# Mutating a helical minibinder against an organic solvent tolerance-like domain

The target was an organic solvent tolerance-like N-terminal domain-containing protein from Alphaproteobacteria.

Target sequence: MNPIRLSRPAFLFAAAFFAGALPVRAQLISAAGDSDEPIDITGDTAEFQDNHAVWTGHVRVVQGEAILTSERLEAVLNDDGDIETITAIGAVRYSNGKEAITGEHAVFNDEKRTIVMTDNVIVTQGKQVMSAGKITYWVDTGKVLFTPEPGKRIRGLFFTGKEEDEQS

Starting binder sequence: SSSSSRRALLAAAALFLQFISMLASLVANAINGGEPTPEEREQFLEQFRRTKEQFKKAFKEAKEEEQ

Here is the predicted structure of the unmutated complex.
């Protein structure tokens, strides 16, 4: 049994991130996506070590009106350098000014081709609200499944001019 | 210190934003009784694939810059 785990520091600039939030802006999203707005990311620490890229501590990612916050963001790569999982953990909140989603844990799994968000998941769009214990999305088919928290039911609030019947 | 490491961290941030924004948008559509069009799904998949490749490239360059 090897008594020492060799960890290569990811050559992250923890001191710069620890000392305060310094916005680092780049056009990475515009080169890979549909937005030319810069990405601004802050957090208490950021590490890139072995096959892990990790942001920890009041993590905030902003692009245009899109804002993602969590306590931790984590990307894990397989040995070929391909993404295996992407995870947001702890008070995960996203908003883009039109819709918002919150929960405690969100995972993209590349092998399963799924996005799963769990623990008090709340989705809003305008005045419409839905809550669930877990939401599963299958990226290849576009299917979405809402699963209730144990002992609870799926709940939605809609503004349609009709009174919606809730469990009472 | 490394520009490649900085690019890898920024690409990872882009991936986090993309996957959560996709989830939020698609679930909001489902709430309204809609479903994503095949075109919307294909656009997300292509955008996400491009960002994954950008991250893989930056990660590989960052590893090569290590001692």
């Amino acid at each position: 049994m090897n008594p020492i785990r060799l960890s290569r520091p990811a050559f992250l600039f923890a001191a710069a991130f620890f000392a305060g939030a310094l916005p680092v802006r780049a056009q990475l999203i515009s080169a890979a996506g549909d937005s030319d707005e810069p990405i601004d990311i802050t957090g208490d620490t950021a590490e890139f070590q072995d096959n892990h890229a990790v942001w920890t501590g009041h993590v905030r990612v902003v692009q245009g009106e899109a804002i993602l916050t969590s306590e931790r963001l984590e990307a894990v790569l397989n040995d070929d350098g391909d993404i295996e999982t992407i995870t947001a953990i702890g008070a995960v909140r996203y908003s883009n000014g039109k819709e918002a989603i919150t929960g405690e844990h969100a995972v993209f799994n590349d092998e399963k081709r799924t996005i799963v968000m769990t623990d008090n998941v709340i989705v809003t769009q305008g005045k419409q609200v839905m809550s669930a214990g877990k939401i599963t999305y299958w990226v290849d088919t576009g299917k979405v499944l809402f699963t209730p928290e144990p002992g609870k039911r799926i709940r939605g609030l809609f503004f349609t001019g009709k009174e919606e019947d809730e469990q009472s | 210190s490394s520009s490649s490491s900085r690019r890898a961290l920024l690409a990872a941030a882009a991936l986090f934003l993309q996957f959560i924004s996709m989830l939020a948008s698609l679930v909001a559509n489902a709430i309204n009784g809609g479903e994503p069009t095949p075109e919307e799904r294909e656009q997300f998949l292509e955008q996400f694939r491009r960002t994954k490749e950008q991250f893989k490239k930056a990660f590989k360059e960052a590893k090569e810059e290590e001692q």

All structures and outcomes here were computed, and none was confirmed by experiment.

## Helix 1 beside the target's strands

Binder mutation A28→L was predicted to bind worse than the starting design, the initial incumbent. Alanine had rested against target E99 and Q125. Leucine also reached target V123, but the binder shifted and its I31 lost that same valine, suggesting there was little room for a larger side chain.

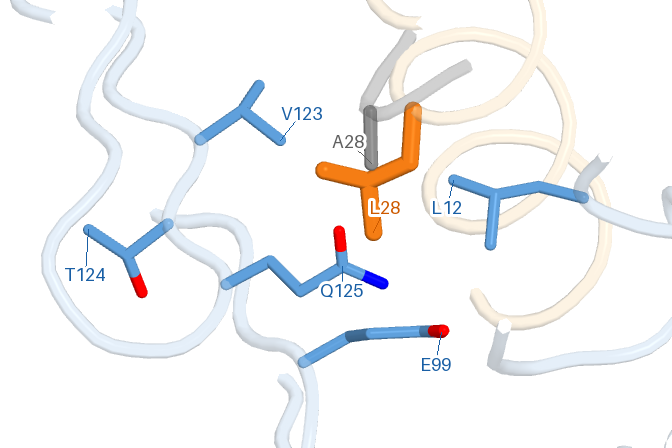
A28→L near target E99, V123 and Q125, with the old side chain gray, the new one orange and target residues blue. Dashes in these pictures mark polar contacts in a single prediction; the text counts only contacts that most of the models share.

S21→R, in the middle of helix 1, also weakened predicted binding. Arginine kept serine's contact with target Y94 and added a hydrogen bond to target Q63. Meanwhile, helix 2 lost contacts with target I83 and I86; the local chemistry alone did not explain the result.

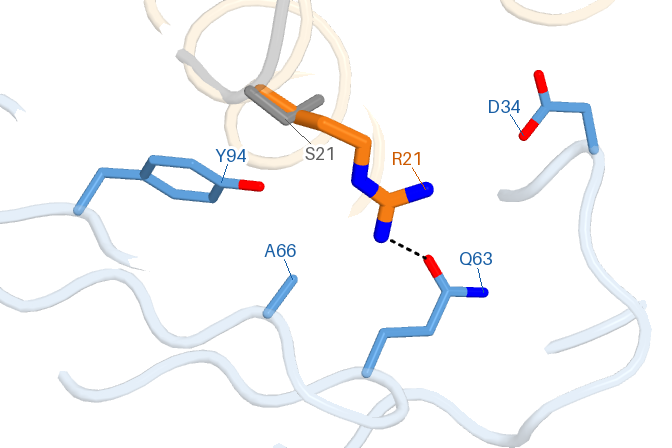
S21→R beside target Q63 and Y94.

## Along helix 2

With Q47→Y, the binder was predicted to bind worse. Glutamine had lain against target A32 and hydrogen-bonded to D34 in the same loop. Tyrosine gave up both, only grazing target F17 and F18 as the binder moved. A slim, flexible amide probably suited this loop better than a ring.

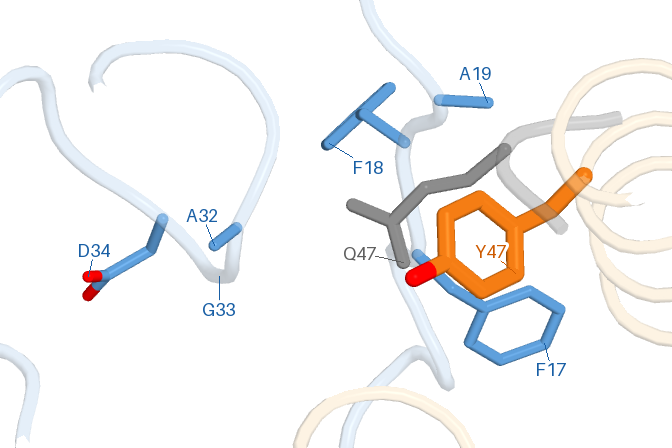
Q47→Y with target F17, F18, A32 and D34.

L45→F left predicted binding about the same and was not kept. Both side chains met target V139, so the larger hydrophobic group apparently fitted without finding another partner.

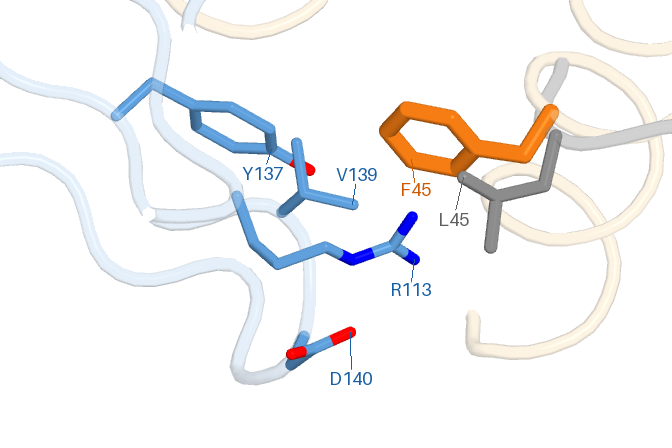
L45→F near target Y137 and V139.

The F59→M variant was predicted to bind worse. Methionine touched target F48 and L77, as phenylalanine had, but the binder settled differently. A rigid aromatic ring may have seated this end of the helix more firmly than a flexible chain.

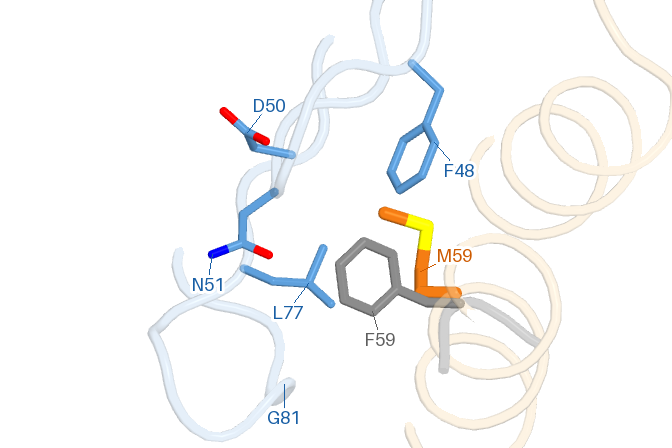
F59→M beside target F48 and L77.

## Helix 1 from its amino end

R7→P gave a variant predicted to bind worse. Neither residue held a steady contact with the target, yet the binder shifted, and its A13, F16 and F19 lost target V61, E74 and A106, respectively. Proline lacks the backbone hydrogen that helices use for bonding and may have distorted helix 1.

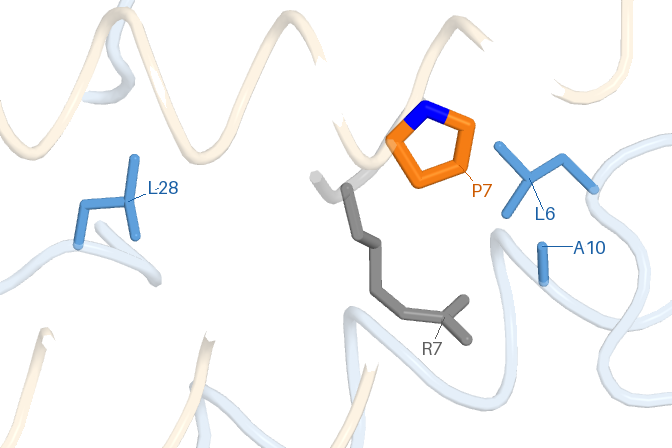
R7→P with target L6, A10 and L28.

S5→E + A12→L + N29→K was predicted to bind far better and became the incumbent. None of the three original residues had steadily touched the target. Now E5 lay against target F13 and F48, and L12 reached target A75, while K29 remained free. Binder F16 and F19 also gained target A88 and V107, respectively. Broader packing along helix 1 plausibly helped, although no single mutation could be credited.

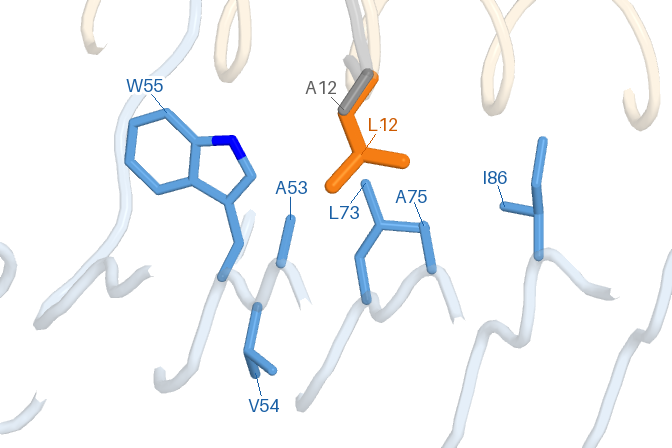
A12→L among target A53, W55, L73 and A75.

Against this new incumbent, L9→G made little difference to predicted binding and was dropped. Leucine had contacted target F18, A46, F48 and W55, whereas glycine only brushed the last two. Binder K56 gained a hydrogen bond to the backbone of target D80, but the contacts did not clearly explain why so much packing was dispensable.

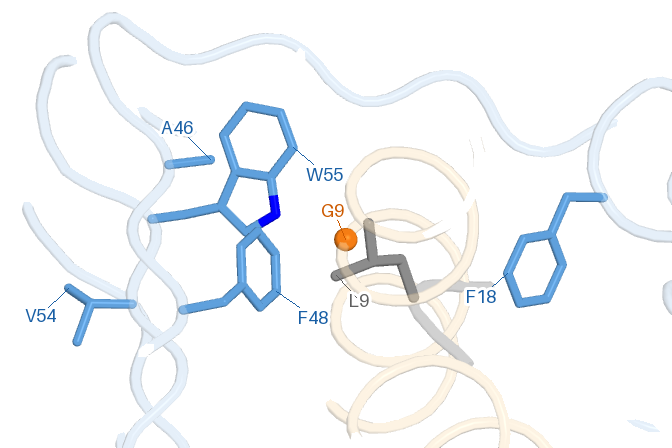
L9→G near target F18, A46, F48 and W55.

## The edges of the interface

Predicted binding held level with R41→L in helix 2, and the incumbent stayed. Arginine had touched target T141; leucine touched both T141 and its neighbor G142. This loop contact apparently did not require a positive charge.

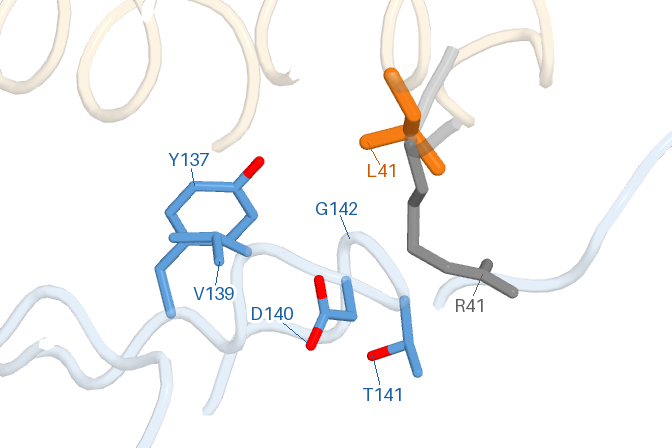
R41→L beside target T141 and G142.

The E5→M variant was predicted to bind about as well as the incumbent, which kept E5. Methionine retained target F48 but lost target F13, and binder A8 slipped off target F48. Glutamate's charge therefore seemed unnecessary for the earlier gain.

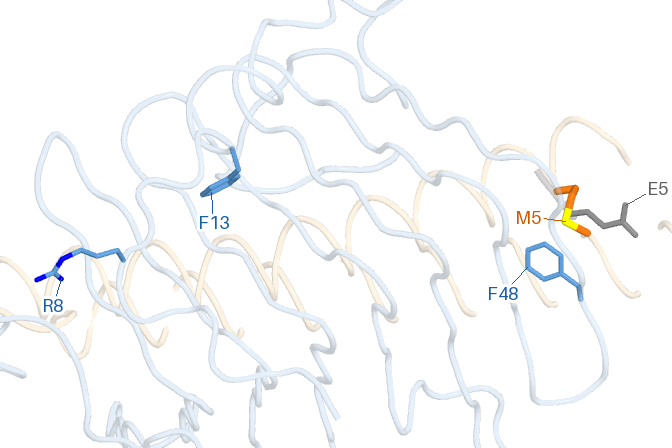
E5→M with target R8, F13 and F48.

## The target's loops

For R6→M + Q47→E + T51→H, predicted binding was far worse. Binder R6 had rested on target F17 and F18, while methionine found no steady partner. In this incumbent, Q47 hydrogen-bonded to the backbone of target S30; glutamate stayed against S30 without that bond. H51 skimmed target S30 and A31, where threonine had made no lasting contact. Losing glutamine's hydrogen bond echoed Q47→Y, but the three effects could not be separated.

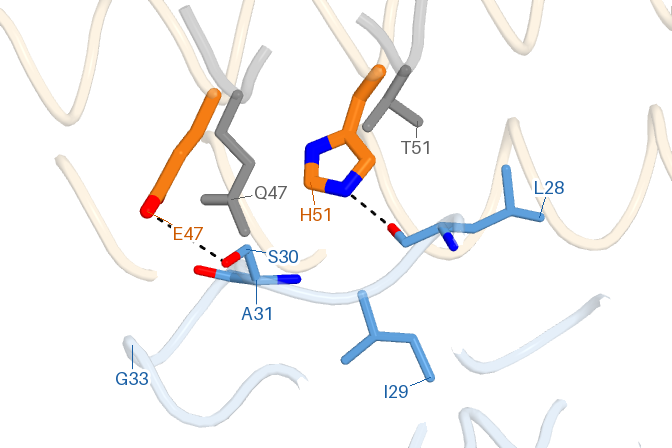
Q47→E + T51→H near target S30, A31 and G33.

K56→I produced no clear change in predicted binding and was set aside. Lysine had touched target G81 and formed a salt bridge with target D82, while isoleucine leaned on target I83. Binder E53 also no longer sat near the like-charged target D82, so new packing and reduced repulsion may have offset the lost bridge.

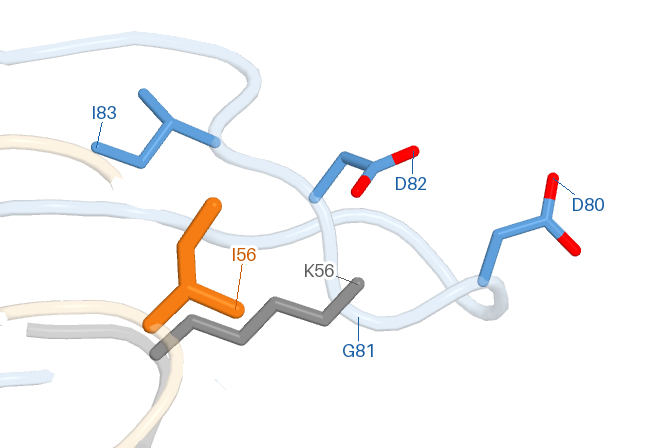
K56→I beside target G81, D82 and I83.

## The hydrophobic center and the binder's amino terminus

Q18→T + F19→L + R41→L was predicted to bind worse. In helix 1, F19 had spanned target I86, A106, V107, F108 and I115; leucine held only the last two, and the binder shifted. T18 lost glutamine's faint contact with target S30 and A31, while L41 still met target T141. Because R41→L had been neutral alone, the helix 1 mutations were the likelier cause.

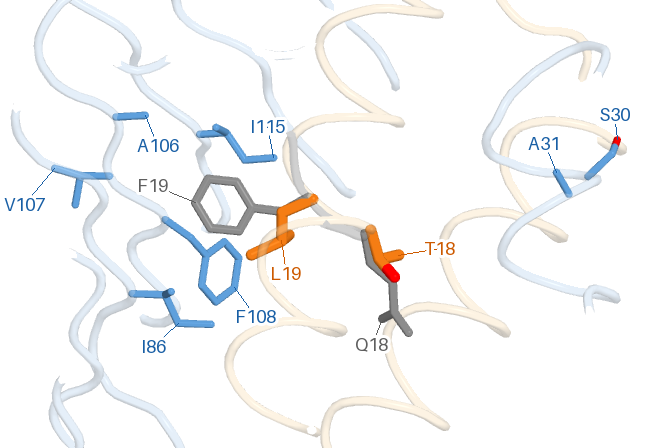
F19→L + Q18→T with target S30, A31, I86, F108 and I115.

S2→T, in the binder's opening loop, was neutral for predicted binding and was not adopted. Neither small polar residue engaged the target steadily, consistent with a position outside the interface.

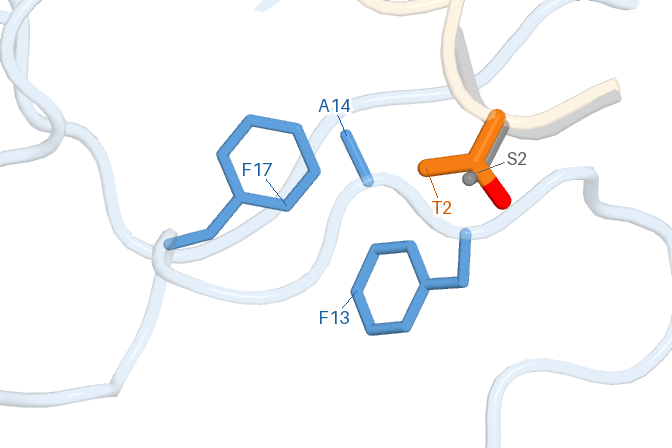
S2→T with target F13, A14 and F17.

## Around target Y137 and the neighboring strands

L26→S in helix 1 was predicted to bind better and became the incumbent. Leucine had simply rested against target Y137. Serine preserved that contact and added a hydrogen bond to the tyrosine, while binder Q47 gained target G33. Tyrosine offers a hydroxyl as well as a ring, which may explain why a small polar partner suited it.

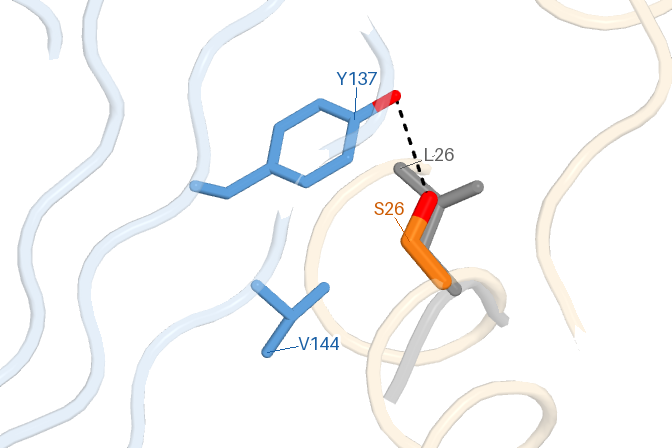
L26→S beside target Y137 and V144.

S25→F + V27→A + R41→L roughly matched the new incumbent in predicted binding and was not carried forward. Binder position 25 only grazed target E99 with either side chain. A27 kept target V123 but lost valine's reach to I135 and F146, and L41 added target G142 to T141. Helix 1 both gained and lost contacts elsewhere, so opposing effects may have cancelled.

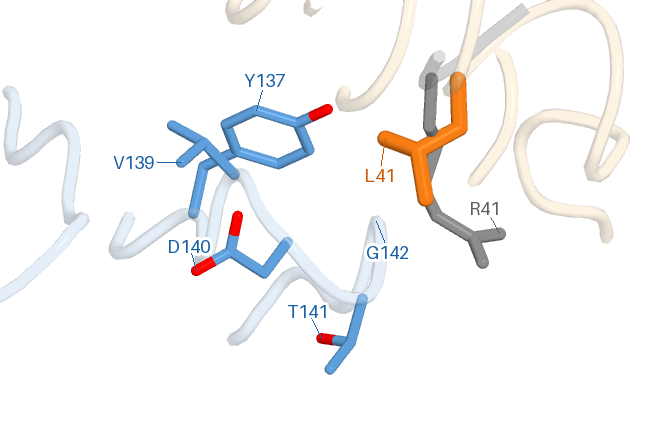
R41→L near target D140, T141 and G142.

F19→L + S21→R + R49→E was likewise predicted to bind about the same, leaving the incumbent in place. L19 again held only target F108 and I115, and R21 again added a hydrogen bond to target Q63. In helix 2, E49 formed a salt bridge with target R113, where arginine had lacked a steady partner. That bridge might have compensated for two mutations seen in poorer variants, but it was never tested alone.

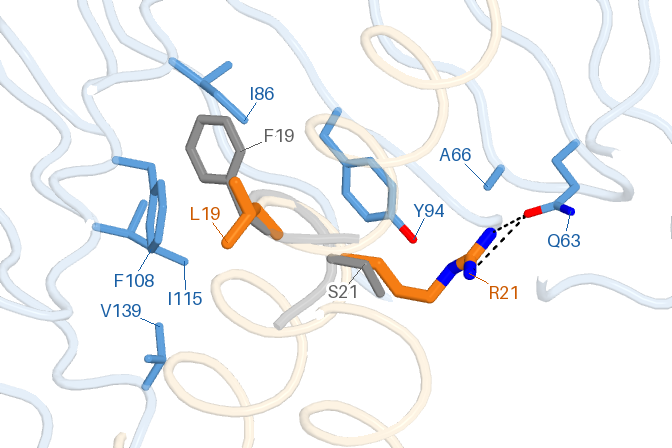
F19→L + S21→R among target Q63, Y94, F108 and I115.

## The whole interface

The best design carried S5→E + A12→L + L26→S + N29→K. It was predicted to bind far better than the start, with a confidently modelled interface.

Final binder sequence: SSSSERRALLALAALFLQFISMLASSVAKAINGGEPTPEEREQFLEQFRRTKEQFKKAFKEAKEEEQ

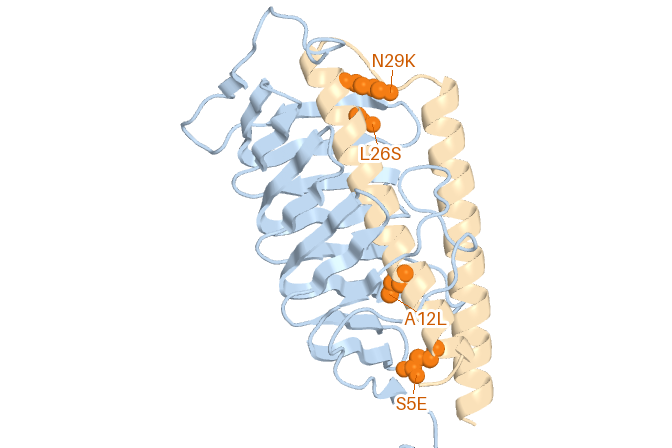
The final complex, with the target pale blue, the binder pale orange and side chains that differ from the start as orange spheres.

The predictions favored a long hydrophobic helix face laid against the target's strands. Binder F16, F19, I20, L23, V27 and I31 formed its core, supported by binder F48, F55 and F59 on helix 2, though most of these were never mutated alone. Phenylalanine outperformed methionine at position 59 and reached more of the target than leucine at 19. E5, L12 and K29 were favored as a set, although only E5 held a steady contact in the final model.

Beside that core, the predictions favored small or hydrogen-bonding binder residues: serine at 26 for target Y137, glutamine at 47 for the target loop from S30 to D34, serine at 21 and alanine at 28. The single mutations tried at 2, 9, 41, 45 and 56 made little difference. The changes to avoid, on this computed evidence, were proline at 7, arginine alone at 21, leucine at 28, methionine at 59 and replacements at 47 that gave up its hydrogen bond.